# Mutating a minibinder against NrdR

A phenylalanine near the C-terminus of NrdR, a bacterial transcriptional repressor, sat at the heart of this site, on a hydrophobic patch bordered by arginines and acidic residues. A 71-residue minibinder covered it with its second and third helices and the loop between them. All structures and effects described here came from a structural model, so they are plausible predictions that no experiment has checked.

Target sequence: MRCPSCGHPESKVVDSRPSEEYNSIRRRRECLKCGTRFTTYERLGDSPLIVIKADGTSQVFSREKLYRGISIACAKRPNIPNEKKTEIIDSIEAQLRNTGKNEIRSKELGDMVLERLRGLDDVAYIRFASVYKDFQSIEEFEDALKGLE

Starting binder: SLIEEIEKEIKKIPDPDPKKSTLKFLKLLQEADDKSDFDFFMNVIVQSMKKNGVNPKKVIKLLEKLRKDVP

Predicted structure:
Amino acid sequence: MRCPSCGHPESKVVDSRPSEEYNSIRRRRECLKCGTRFTTYERLGDSPLIVIKADGTSQVFSREKLYRGISIACAKRPNIPNEKKTEIIDSIEAQLRNTGKNEIRSKELGDMVLERLRGLDDVAYIRFASVYKDFQSIEEFEDALKGLE
Amino acid sequence: SLIEEIEKEIKKIPDPDPKKSTLKFLKLLQEADDKSDFDFFMNVIVQSMKKNGVNPKKVIKLLEKLRKDVP
């Protein structure tokens, strides 16, 4: 954990307490360089899910990144409030955990979002597909329409 | 209406598959809640008409009139 004041990577734990609210251990830490005290929360982690990009590179799955992608496509869409965006992400994570896999292709992740947007908001569906799959041609837009049925 | 005039221009597309798809994009354009979504589908419609050999000039003018009423 990097110190929030000076960025030093090492700190010592000076207190540890359970936190029932977050199902975690709250720790008070002191920076070994500057002495700044700060609080961290440690919780049981799932194995990291890896997203395999089209170019073969990989990234750790990020709820925040996926939320931003959905939010761009769903901006000002009244049928998709913030609670619905969270539900979509939770449902995707649950499905991925049920498969037992720790990797997913970026395209497949996008298809899971599109599946959940189908029937909710057709405008958001097409916009998300366009951005997530980087449409370059009208044929790709036409193919996306077939996904709405 | 303006929508009917736009549909008439889109129906000039000879191939039935892109004609049907472009009419669906017009339906989605009508569901736009702001100019950003409107312009997104306007561009898709225009690109489809150009690709299928139909001059989009009249449709662009008609869509600009509709755009004035979009928030």

Binder residues F25, F40 and V44 surrounded that phenylalanine, target F141, while binder D37 paired with target R77 and R127. Each mutant was compared with the baseline, meaning the best design up to that point.

## F40->Y

F40, on binder helix 3, lay against target I126, R127, S130 and F141. Changing it to tyrosine was predicted to destabilize the complex severely. No reliable pose emerged, but the added hydroxyl may have been hard to accommodate in a snug, largely nonpolar space.

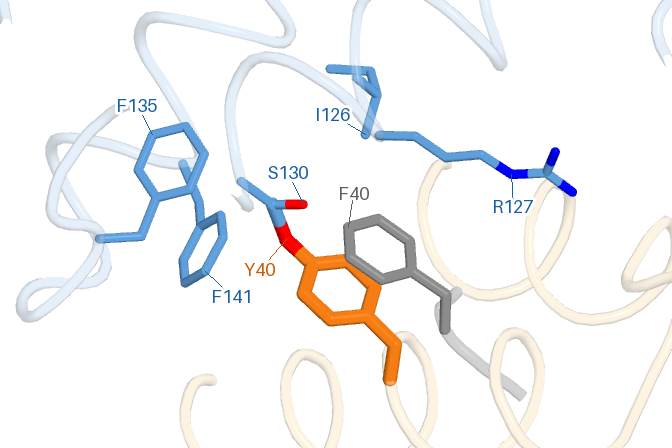
F40->Y, with the old side chain in gray, the new one in orange, and target I126, R127, S130, F135 and F141 in blue. Throughout, dashed lines are the polar contacts of just the one model drawn; the description keeps to bonds found in a majority of the models.

## P18->S

P18, on binder helix 2, only grazed target E142. The serine mutant ranked higher and became the baseline. S18 was just as marginal, and binder F40 lost its contact with target I126, so the contacts did not explain the gain.

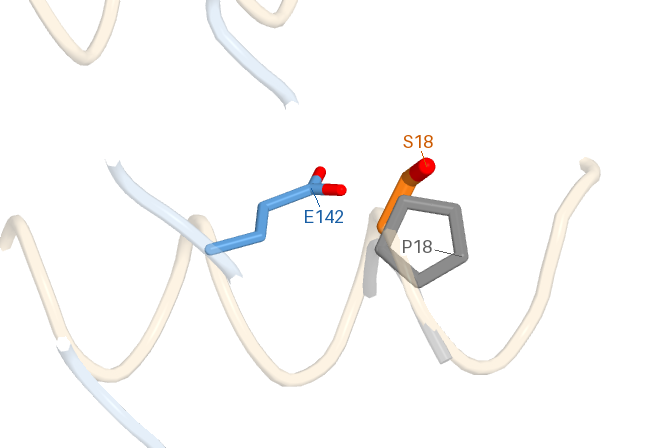
P18->S beside target E142.

## D37->L and V44->F

On binder helix 3, D37 formed salt bridges with target R77 and R127 and touched V123, while V44 rested on target F141. Computed binding went down sharply, and the pair was dropped. The mutant could not be placed with confidence. Lost charge pairing, crowding by the new ring, or both could have been responsible.

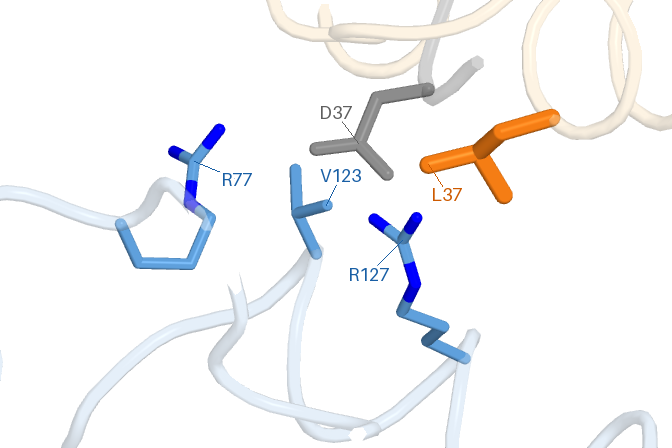
D37->L with target R77, V123 and R127.

## Q47->M

Binder Q47, on helix 3, hydrogen-bonded to the backbone of target I138. Methionine here was expected to enhance affinity and was carried forward. M47 settled against target S137, I138 and F141, and binder F40 regained target I126. Extending the hydrophobic contact with a flexible side chain probably outweighed the lost hydrogen bond.

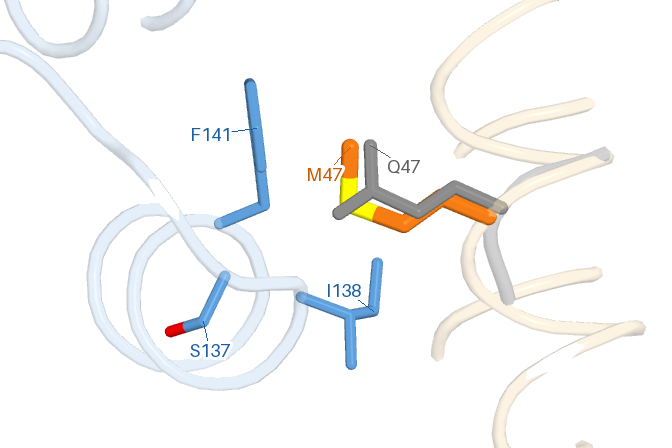
Q47->M with target S137, I138 and F141.

## D33->S and F40->Y

D33, in the binder loop, made a salt bridge with target R77, and binder F40 sat among target I126, R127, S130 and F141. This mutant ranked far lower than the baseline.

S33 hydrogen-bonded to target R77 and the K76 backbone, and binder D34 gained a salt bridge to K76. Y40 kept target R127 and F141 and hydrogen-bonded to S130, but lost I126. The new polar contacts apparently could not replace what was given up. Given its result alone, the tyrosine was the likelier cause.

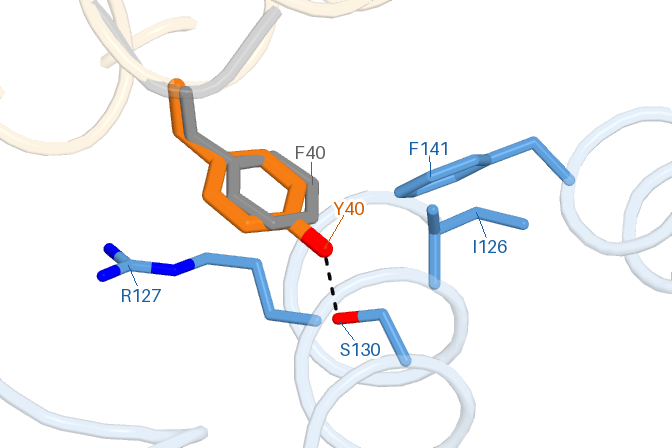
F40->Y among target I126, R127, S130 and F141.

## S21->D and L28->K

On binder helix 2, S21 touched target E142, and L28 leaned on target D122 and V123. Together the mutations were predicted to be very harmful, and they left no dependable pose. An aspartate may have repelled target E142, or a lysine may have brought charge too near the hydrophobic patch. Neither was tested alone.

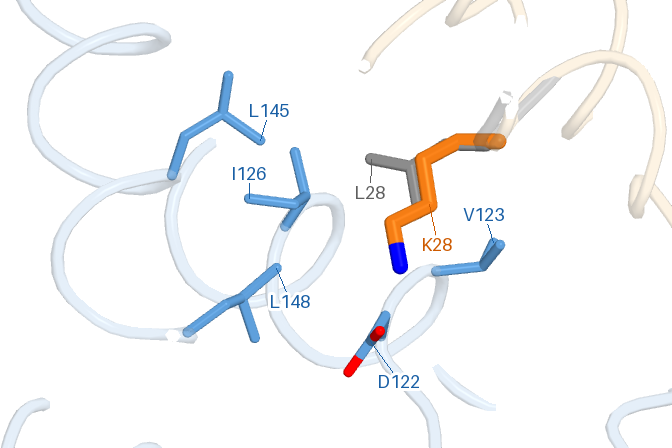
L28->K, with the mutant laid onto the earlier design's pose, near target D122, V123, I126, L145 and L148.

## S1->G

The binder's N-terminal serine had no consistent contact with NrdR. Glycine was predicted to be harmless but no help, so the baseline kept S1. G1 had no lasting partner either, which probably explained the indifference.

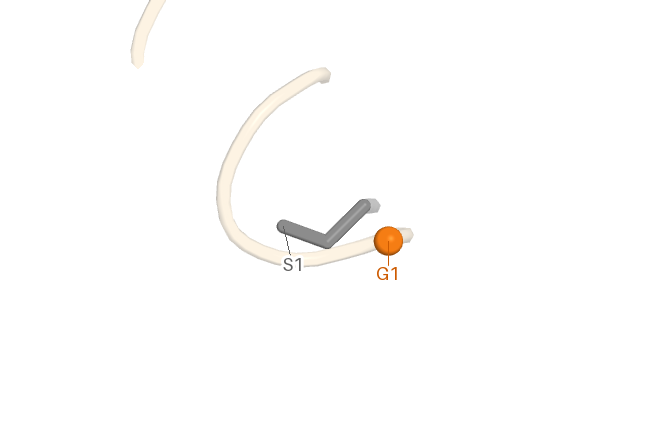
S1->G, with no target residue near enough to draw.

## E31->Q and D34->S

E31, ending binder helix 2, made a backbone hydrogen bond to target R77 but held its negative charge near target D122. Binder D34, in the loop, lay against target K76. The pair was predicted to stabilize the complex, and both mutations joined the baseline.

Q31 kept the backbone bond, while S34 hardly reached K76. Removing the repulsion with a neutral side chain of similar size was a plausible reason, although the two contributions were not separated.

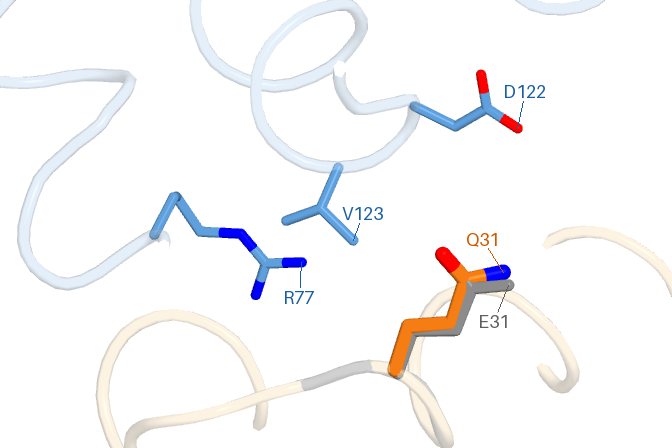
E31->Q near target R77, D122 and V123.

## F25->A and F41->L

F25, on binder helix 2, covered target F141, E142 and L145, and F41, on helix 3, covered target V123 and I126. Shrinking both was expected to reduce affinity greatly. The model found no convincing arrangement, presumably because too much nonpolar surface had gone.

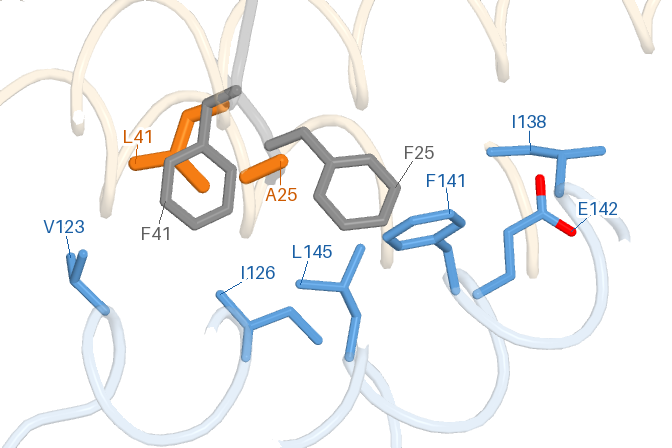
F25->A and F41->L with target V123, I126, I138, F141, E142 and L145.

## A32->Q

A32, in the binder loop, made only glancing contact with target R77. With glutamine there, computed binding went down steeply.

Q32 hydrogen-bonded to target R77 and touched V123, and binder S18 gained a hydrogen bond to target E142. However, binder F25 lost target E142, binder L28 lost target D122, and binder Q31 lost its backbone bond to R77. The longer side chain seemed to win its contacts by displacing its neighbors.

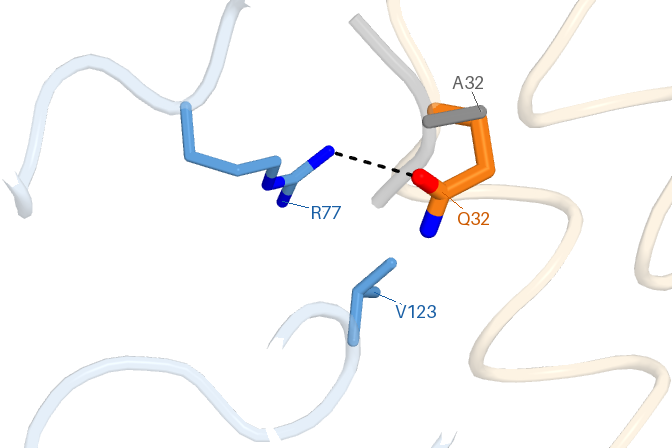
A32->Q beside target R77 and V123.

## F25->I

The ring of binder F25 spanned target F141, E142 and L145. Isoleucine in its place ranked much lower. Only the L145 contact survived, suggesting that hydrophobicity was not enough and that the position needed the ring's reach and flat face.

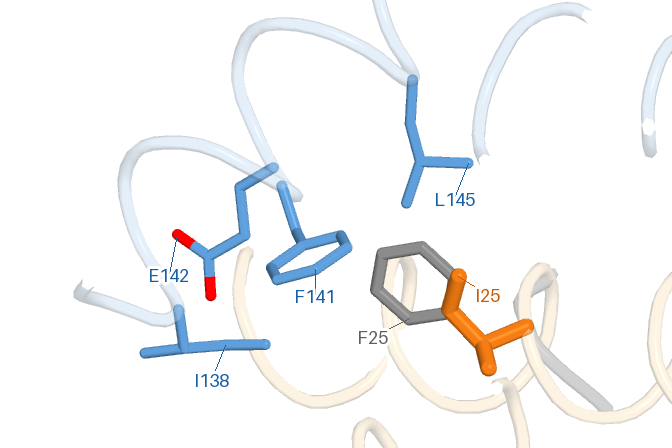
F25->I with target I138, F141, E142 and L145.

## A32->Q and F40->A

Binder A32 skimmed target R77, while binder F40 nestled against target I126, R127, S130 and F141. The combination was predicted to destabilize the complex badly, and it gave no trustworthy pose. A32->Q had already been costly alone, so the share owed to removing the ring was unknown, though alanine probably left a cavity.

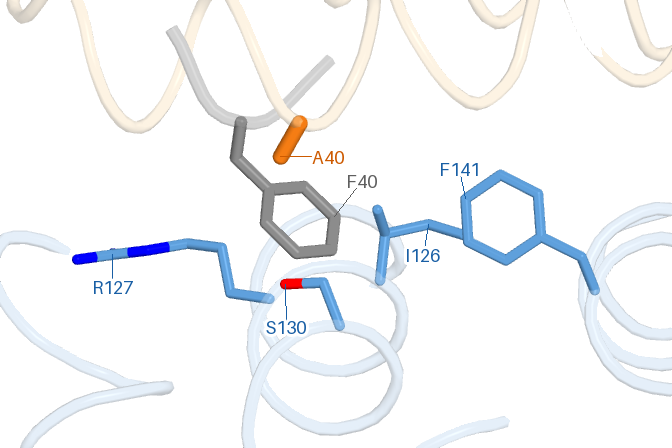
F40->A among target I126, R127, S130 and F141.

## S34->F

S34, in the binder loop, was only just in touch with target K76. Phenylalanine was predicted to be harmful and was not kept. F34 did lie against K76, but binder S36 lost its hydrogen bond to target R127, perhaps because the loop shifted to fit the ring.

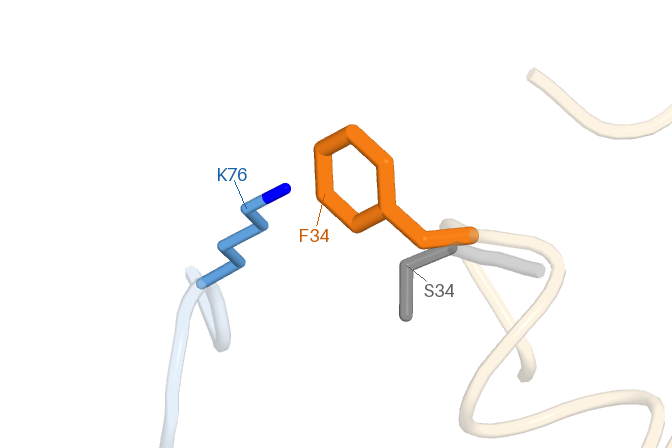
S34->F next to target K76.

## S36->W

Binder S36, early in helix 3, hydrogen-bonded to target R127. The tryptophan mutant ranked lower. W36 spread over target I72, A75 and R127 without making that bond, so a small polar partner for the arginine seemed to be worth more than the extra surface.

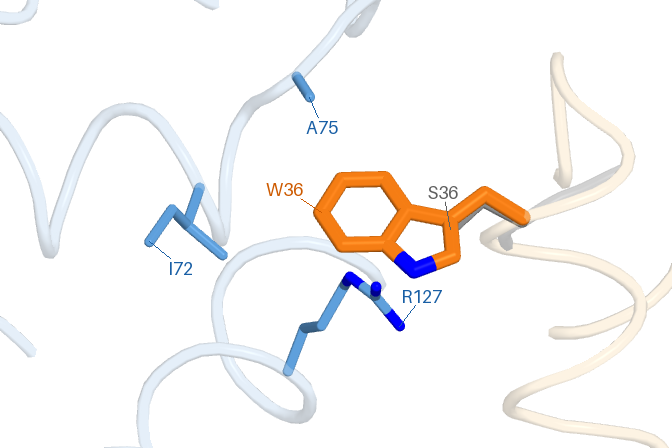
S36->W with target I72, A75 and R127.

## F40->W and V44->W

Binder F40 and V44, a helical turn apart, both met target F141, and F40 also reached target I126, R127 and S130. Two tryptophans were expected to reduce affinity by a wide margin. No credible pose was found, and such bulky rings probably overfilled the space between the proteins.

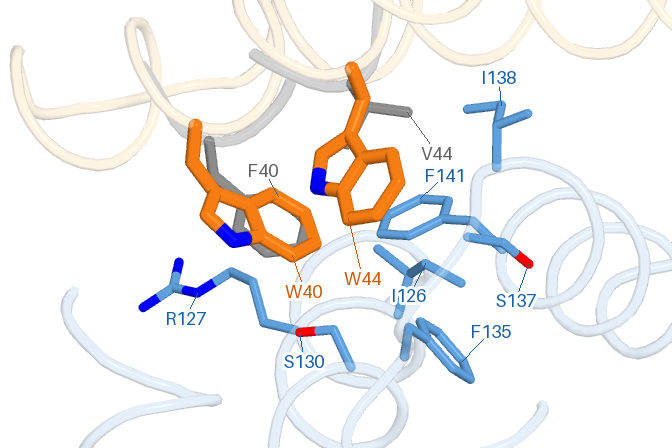
F40->W and V44->W with target I126, R127, S130, F135, S137, I138 and F141.

## K8->E

K8, on binder helix 1, had no regular partner on NrdR. Reversing its charge left computed binding essentially unchanged, and the baseline kept the lysine. E8 did not engage the target either, so charge there probably mattered little.

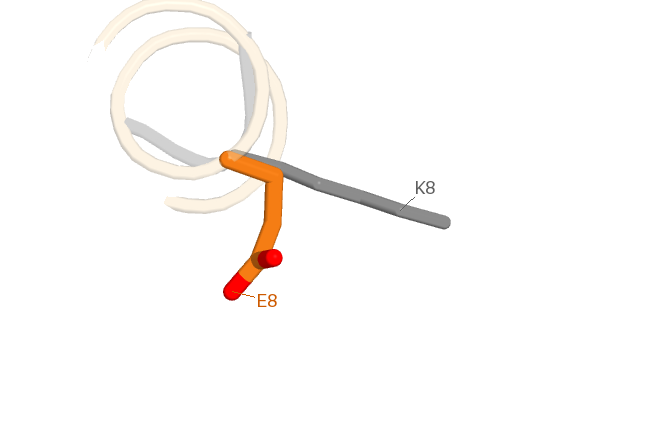
K8->E, with no target residue within drawing range.

## The final design: P18->S, E31->Q, D34->S and Q47->M

The best design overall carried these four mutations. It ranked far higher than the start, and its interface was predicted with confidence.

Final binder: SLIEEIEKEIKKIPDPDSKKSTLKFLKLLQQADSKSDFDFFMNVIVMSMKKNGVNPKKVIKLLEKLRKDVP

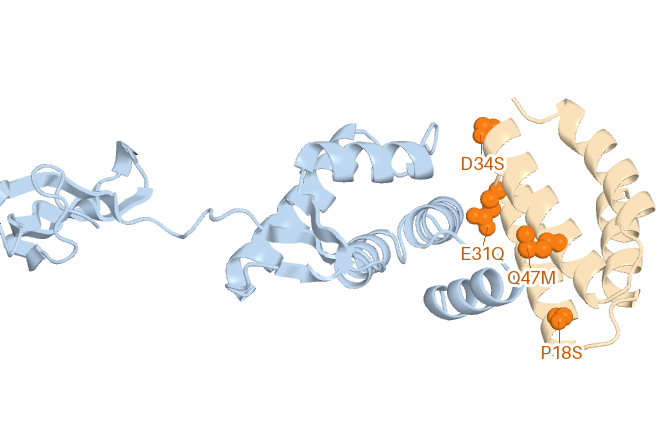
The whole final complex, with the target in pale blue, the binder in pale orange, and side chains that differ from the start as orange spheres.

## What NrdR wanted from a binder

The predictions favored a closely fitted hydrophobic face over target V123, I126, I138, F141 and L145. Binder F25, F40 and F41 supplied the rings, with V44 and a flexible, nonpolar M47 beside them. The case for phenylalanine was clearest at 25 and 40, where even isoleucine and tyrosine, respectively, ranked far lower. Binder L28, F41 and V44 were changed only in double mutants, so their individual needs were less certain.

Around that face, the predictions favored matching the target's charges. Binder D33 and D37 paired with target R77, binder D37 and a small, polar S36 with target R127, and binder K51 with target E139. Neutral Q31 near target D122 was favored together with S34, as was serine over proline at binder position 18.

The changes to avoid, by these predictions, were trimming or enlarging the central aromatics, adding charges at binder positions 21 and 28 together, and putting larger side chains at 32, 34 or 36. At those last three positions, each new contact came with the loss of an existing hydrogen bond, and computed binding went down.